# Minibinder substitutions against a Clostridium nucleotidyltransferase family protein

Target sequence: MLKREDIMEILEELNFPKEHYWVLAGASLVMHGVKNETRDIDLGCSKFLFESLIKNGYKPIVLKNSSRVIRVNEGLEIFEEWNVDNVELINNLPVGSLESIRKHKIKLGREKDLRDIELIDSFLQQK

Starting binder sequence: NYDESAEEYDENSTPIFLEEYAKKSPEKKKLAVKYRKEYAKANIEEYRKKGDKERLARFEEFLALVLEKQ

Co-folded model of the target and the binder:
């Protein structure tokens, strides 16, 4: 399981251009403090970064909805143009805003996503 | 990572919702209705923009079902 410090170390070592990606899903909730840990890291990125990764030898996977993803390693995936309304800097890393993460999880609608939305809503209420 | 369970729900929203809803406590039922209402509206907006008339009609029907549970 990955804590905030693990996520920070992994992303700083990868050293992808910070203006071209953003942390999403469970890892974003860890960075915001909504969760203590997550299993893996999901990133969104610009088309520019995605194409650069292909040129550097990464193999894209085409999903049923025609979007593309690269599995950078066993615990890290990066999604082409999984866009969010707002990106925040947390510990000098680009992270999707909680409202943006919530919006996407609402659209996905899996039971685990609804449990995460409940956590997000509780977190925002406590502040 | 990414899995296909979100697509399964997209394709089968009504039967999955009804099965899961029946198992929930009254408080959890209320939250489920709230969140599934948001879910249906978000997908209606998306499929209207995409011109996907089949999915649009399906999610409009799903929203009506969710609203009945309010």
């Amino acid at each position: 399981m990955l804590k905030r410090e693990d996520i920070m170390e992994i992303l700083e070592e990868l050293n992808f251009p910070k203006e071209h990606y953003w942390v999403l899903a469970g890892a974003s909730l860890v960075m915001h403090g909504v969760k203590n840990e997550t299993r893996d890291i999901d990133l969104g990125c610009s088309k520019f970064l995605f194409e650069s990764l292909i040129k550097n030898g990464y193999k894209p996977i085409v999903l049923k909805n025609s979007s593309r993803v690269i599995r950078v390693n066993e615990g890290l995936e990066i999604f082409e143009e999984w866009n969010v309304d707002n990106v925040e800097l947390i510990n000098n890393l680009p992270v999707g805003s909680l409202e943006s993460i919530r919006k996407h999880k609402i659209k996905l609608g899996r039971e685990k996503d609804l449990r995460d939305i409940e956590l997000i809503d509780s977190f925002l209420q406590q502040k | 990572n990414y899995d296909e369970s979100a697509e399964e729900y997209d394709e089968n929203s009504t039967p999955i919702f009804l099965e899961e809803y029946a198992k929930k406590s009254p408080e959890k039922k209320k939250l489920a209705v709230k969140y599934r209402k948001e879910y249906a509206k978000a997908n209606i907006e998306e499929y209207r923009k995409k011109g996907d008339k089949e999915r649009l009609a399906r999610f409009e029907e799903f929203l009506a079902l969710v609203l009945e549970k309010q």

All structures and outcomes described here were computed, with each predicted complex judged at its interface, and none was measured.

## The binder's N-terminus and helix contacts

The first design combined A6->E in binder helix 1 with E38->Y in helix 2, and ranked far worse than the starting sequence. A6 had rested against target R110, while E38 had formed a salt bridge with target R102 and touched I106. The variant could not be placed reliably on the target, and the effects of the two substitutions could not be separated.

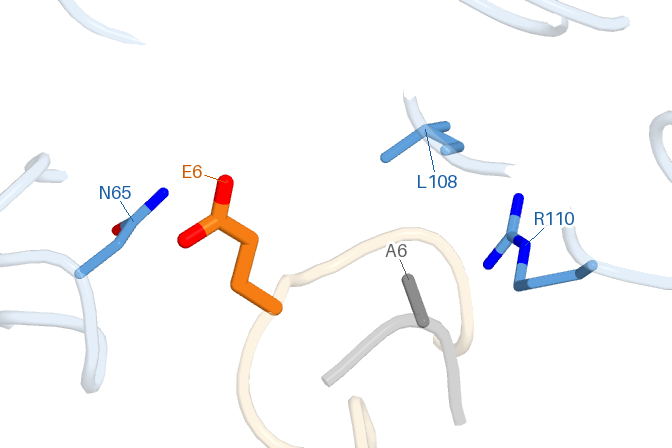
A6->E near target N65, L108 and R110, laid onto the earlier pose, with the old side chain gray, the new one orange and target residues blue. Each close-up shows one of several predicted models, with close polar atoms joined by dashes; the description keeps to bonds found in a majority of the models.

N1->Y, at the binder's N-terminus, left the ranking about the same. Asparagine had only grazed target D42, whereas tyrosine lay against it and added a backbone hydrogen bond. These extra contacts brought no clear advantage, and the starting design remained the parent sequence.

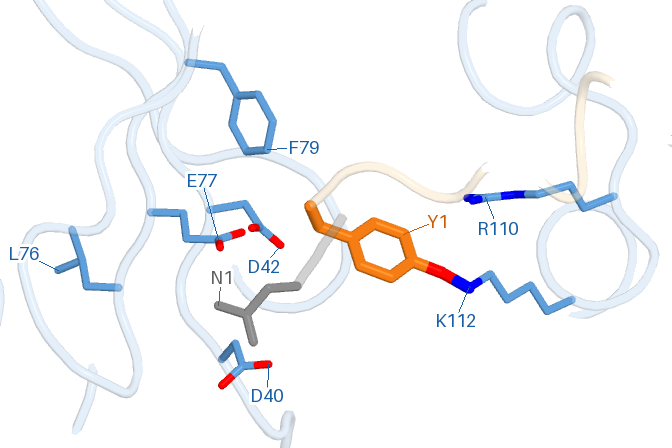
N1->Y with surrounding target residues including D42, F79 and R110.

Pairing E20->R in helix 1 with R36->L in helix 2 gave a much poorer predicted binder. Binder E20 had sat near the like-charged target E111. Binder R36 had formed a salt bridge with E111, hydrogen-bonded to the backbone of target G109 and leaned on L114. No dependable pose emerged. Leucine can make neither polar interaction, which may have outweighed any relief of repulsion at position 20.

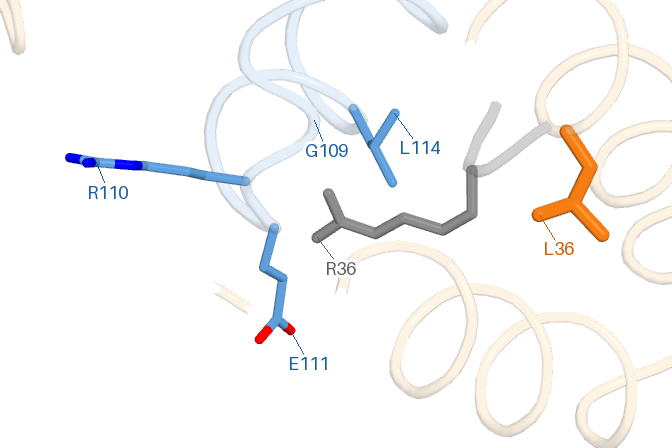
R36->L beside target G109, R110, E111 and L114.

R36->F on its own ranked worse. The binder adopted a different pose, with phenylalanine against target I106 and no longer contacting G109, E111 or L114. Both hydrophobic replacements thus suggested that arginine's charge and hydrogen bonding helped to set the binder's orientation.

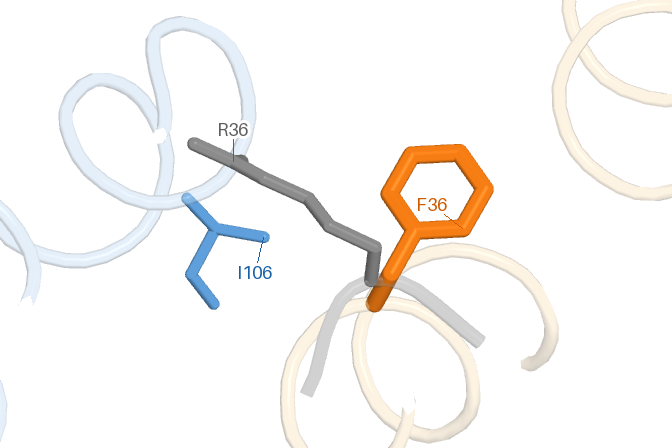
R36->F near target I106, with the old binder laid onto the new pose.

The design carrying E20->D and E38->A was inferior by the score. Aspartate left a negative charge near target E111, and alanine still touched target I106 but gave up the salt bridge with R102. Binder K34 no longer sat near the like-charged R102, and binder Y35 lost its hydrogen bond to target D121. The missing polar contacts were a plausible cause, although neither substitution was isolated.

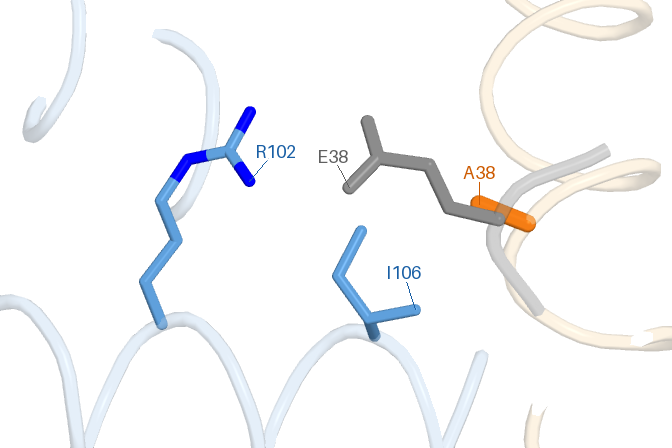
E38->A beside target R102 and I106.

## Around the target's K107 to R110 segment

With A6->F and helix 2's E46->L together, the ranking hardly moved. Phenylalanine reached target L108 as well as R110, and binder N1 gained backbone hydrogen bonds to target D42 and R110. Leucine, however, lost glutamate's salt bridge with target K107 and scarcely reached that residue. Gains and losses may have cancelled, and the parent sequence was kept.

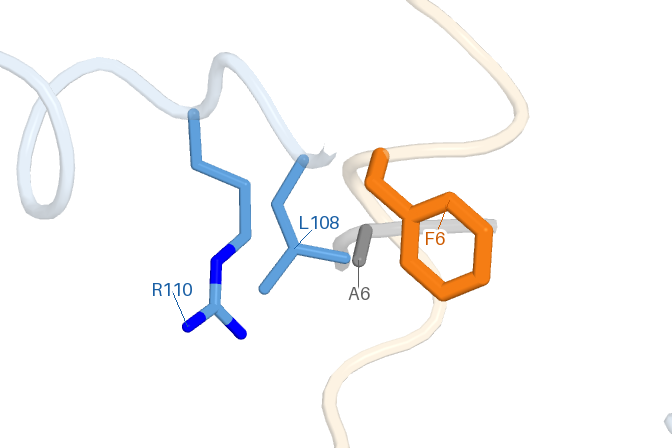
A6->F against target L108 and R110.

Y39->L with E46->M, both in helix 2, ranked far worse. The ring of Y39 had lain along target K107, L108 and G109, and E46 had paired with K107. The new complex was too uncertain for its contacts to be read. Since an uncharged residue at 46 had been tolerated in the previous design, suspicion fell more on the loss of the broad tyrosine ring.

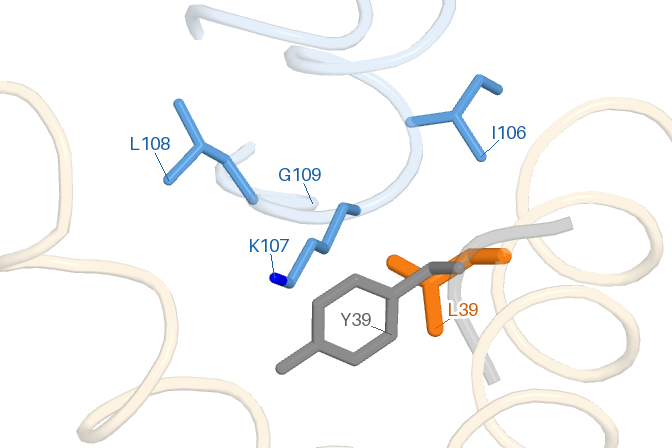
Y39->L beside target I106, K107, L108 and G109.

The single substitution N43->V in helix 2 produced a far poorer predicted binder. Asparagine had hydrogen-bonded to the backbone of target K107, and with valine no reliable binding arrangement was found. Valine has no polar side-chain group and is less at home in helices than most hydrophobic residues. The lost hydrogen bond was the most direct explanation.

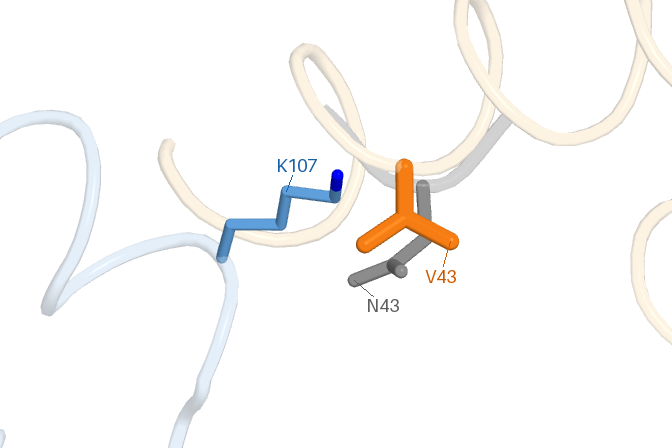
N43->V near target K107, laid onto the earlier pose.

## The target's L114 to D121 helix and binder helix 1

Y35->H in helix 2 ranked worse. Tyrosine had rested on target L114 and I117 while hydrogen-bonding to D121. Histidine kept the packing and also touched target E118, and binder D3 settled against target R110, but the bond to D121 was gone. The shorter side chain probably could not span the distance that the tyrosine hydroxyl had.

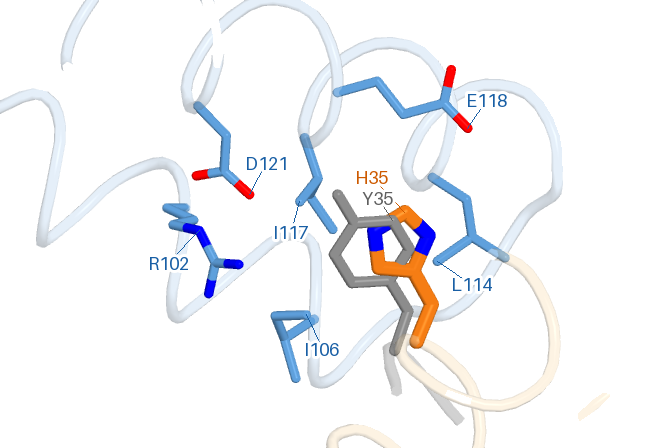
Y35->H among target residues including L114, I117, E118 and D121.

S13->A in helix 1 also proved inferior by the score. Neither residue made a lasting contact with the target, yet the pose shifted. Binder F17 came against target E111 and L114, and binder L18 against L114. Meanwhile binder A6 left target R110, and binder R36 lost both its hydrogen bond to target G109 and its contact with L114. The new packing apparently did not replace those interactions, though the contacts did not show why the binder moved.

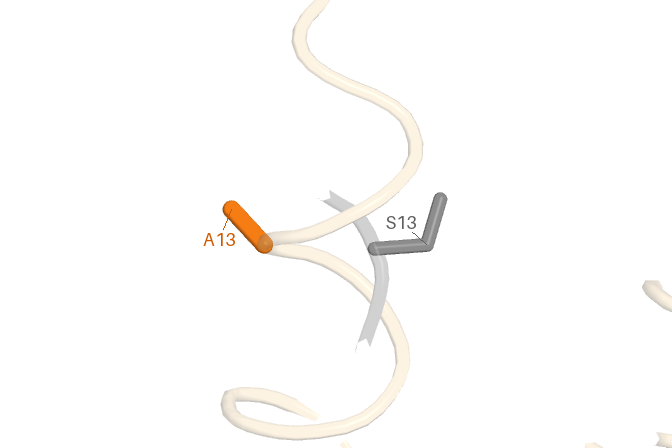
S13->A, with no target residue close enough to be drawn.

## The N-terminal loop and neighboring contacts

N1->Q together with S5->E in helix 1 ranked better. Where asparagine had brushed target D42, glutamine lay against the aromatic target residues F79 and W82. Glutamate packed against target R110, which serine had hardly reached. Binder Y2 also gained contact with target K64, and binder D3 with R110. The longer side chains seemed to seat the N-terminus more fully, though credit could not be divided between them. This design became the parent sequence.

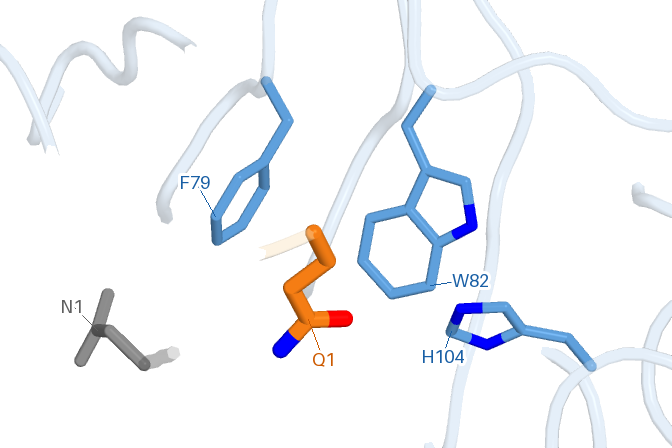
N1->Q near target F79, W82 and H104, with the old binder laid onto the new pose.

Adding Y9->I in helix 1 and Y39->E gave a design that was far inferior by the score. Y9 had made only glancing contact with target G109, whereas Y39 had covered target K107 through G109. No trustworthy pose was obtained. Both designs that removed Y39 had now ended this way, consistent with a need for its flat aromatic surface, although each carried a second substitution.

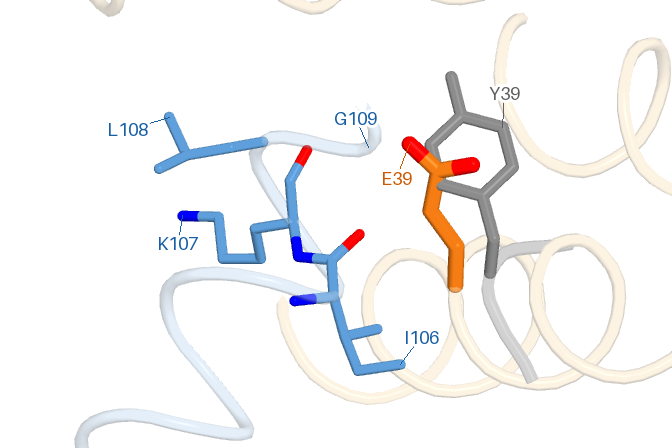
Y39->E beside target I106, K107, L108 and G109.

A6->S alone made a poorer predicted binder. In this parent sequence, alanine touched both target L108 and R110. Serine kept the R110 contact but exchanged packing on L108 for a hydrogen bond to its backbone, and binder L31 lost contact with target E118. A nonpolar side chain may suit this spot better, since a hydroxyl must shed water to sit there.

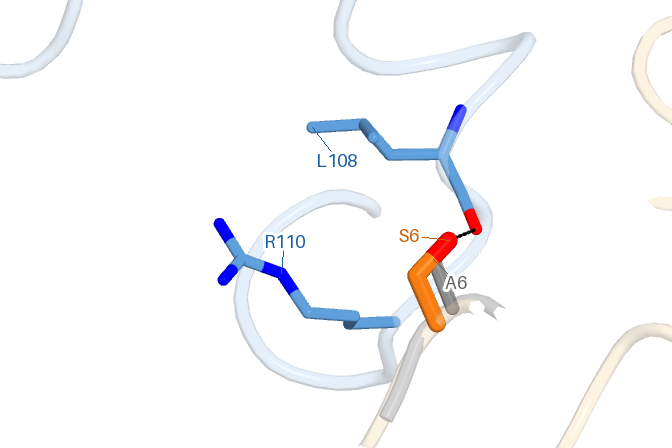
A6->S beside target L108 and R110.

The combination of E5->K and E46->M ranked worse. Lysine still lay against target R110, but placed a positive charge beside it. Methionine lost the salt bridge with target K107 and made little contact there, and binder L31 again parted from target E118. Both substitutions removed an acid next to a basic target residue, so either could have contributed.

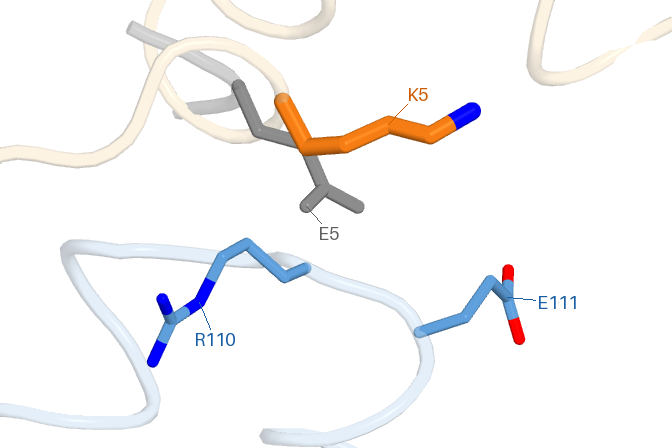
E5->K near target R110 and E111.

Q1->L with Y35->N was inferior to the parent sequence by the score. Leucine kept target W82, lost F79, and gained L108 and a backbone hydrogen bond to N65. Asparagine at 35 retained only target L114, giving up I117, E118 and the hydrogen bond to D121. Binder K28 lost its salt bridge with target E118 and binder R36 left target L114, although binder N43 gained a hydrogen bond to target K107. The result fitted the earlier cost of shortening Y35, without excluding an effect of leucine.

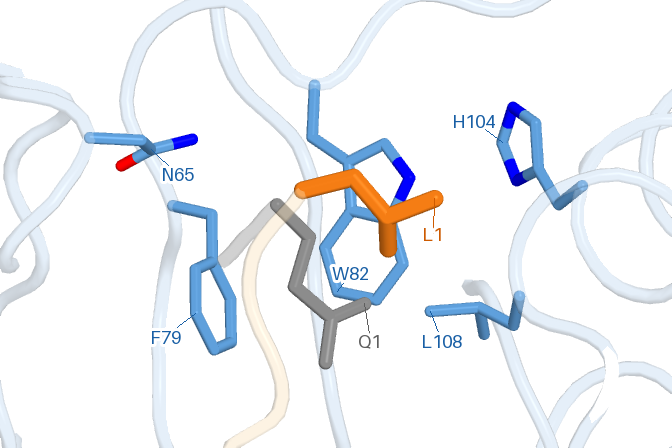
Q1->L among target N65, F79, W82, H104 and L108.

## Binder helix 1 and the R110 neighborhood

D10->E in helix 1 gave a better predicted binder. Neither acid held a steady contact with the target, and binder K24 even lost its salt bridge with target E111, so the contacts did not explain the gain. Glutamate favors helices more than aspartate does and may have steadied helix 1. The substitution was carried into the parent sequence.

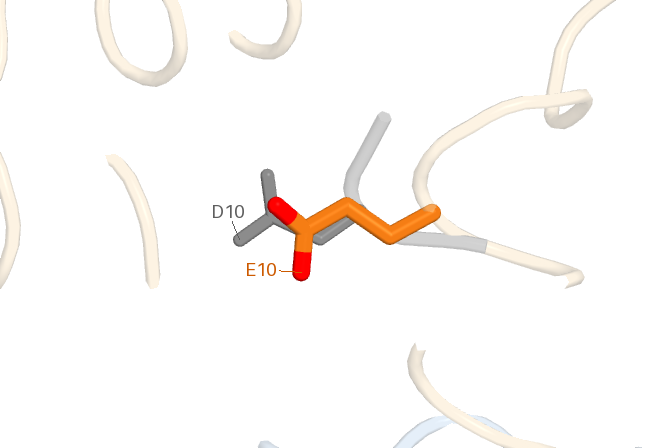
D10->E, which had no target residue near enough to be drawn.

A6->R combined with E46->Y ranked worse and was not kept. Arginine touched target L108 and R110 as alanine had, but brought a positive charge toward R110. Tyrosine lay against target K107 without the salt bridge that glutamate had made. With packing preserved at both sites, a poorer charge match was a reasonable inference, though neither substitution was tested alone.

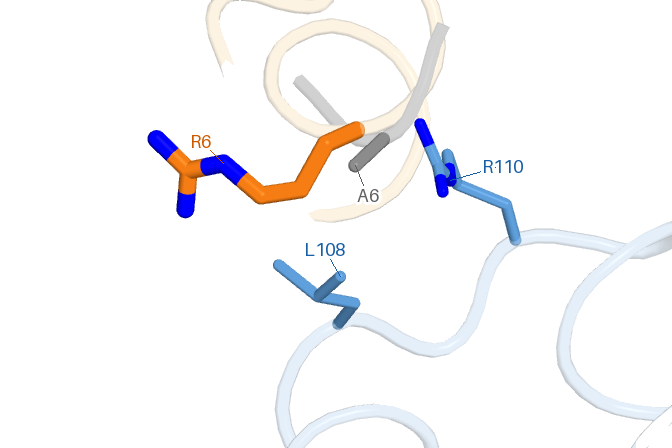
A6->R against target L108 and R110.

## The resulting design

The best design carried N1->Q, S5->E and D10->E. It ranked far better than the starting sequence, and its interface was predicted with confidence.

Final binder sequence: QYDEEAEEYEENSTPIFLEEYAKKSPEKKKLAVKYRKEYAKANIEEYRKKGDKERLARFEEFLALVLEKQ

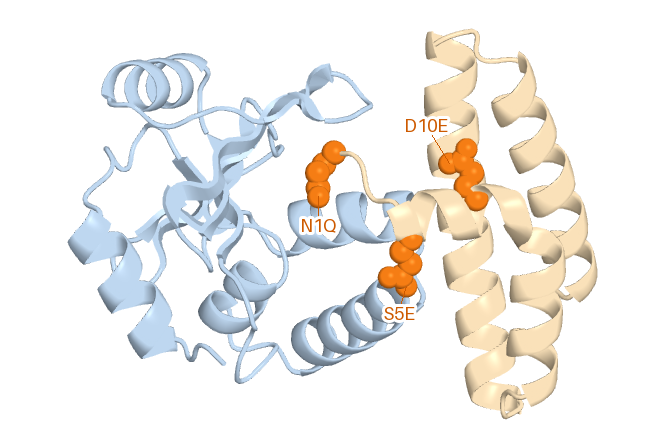
The whole final complex, with the target pale blue, the binder pale orange and the side chains that differ from the start as orange spheres.

## What the predictions favored

The predictions favored a binder whose helix 2 gripped the target from R102 to D121. Single substitutions gave the clearest support for tyrosine at binder position 35, reaching target D121; arginine at 36, engaging target E111 and the G109 backbone; and asparagine at 43, bonding to the target K107 backbone. Paired substitutions pointed to an aromatic ring at 39 over target K107 to G109, and to glutamate at 38 opposite target R102. Glutamate at 46 complemented target K107, although one design tolerated its loss.

At the N-terminus, the favored combination was glutamine at 1, against target F79, W82 and H104, with glutamate at 5 beside target R110. Position 6 appeared to suit a nonpolar residue, either alanine or possibly phenylalanine. Residues without steady target contacts mattered too, with glutamate preferred at 10 and serine at 13.

The predictions argued against hydrophobic replacements for binder R36 or N43, smaller residues in place of Y35 or Y39, and serine at 6. More tentatively, they disfavored positive charges on the binder near target R110.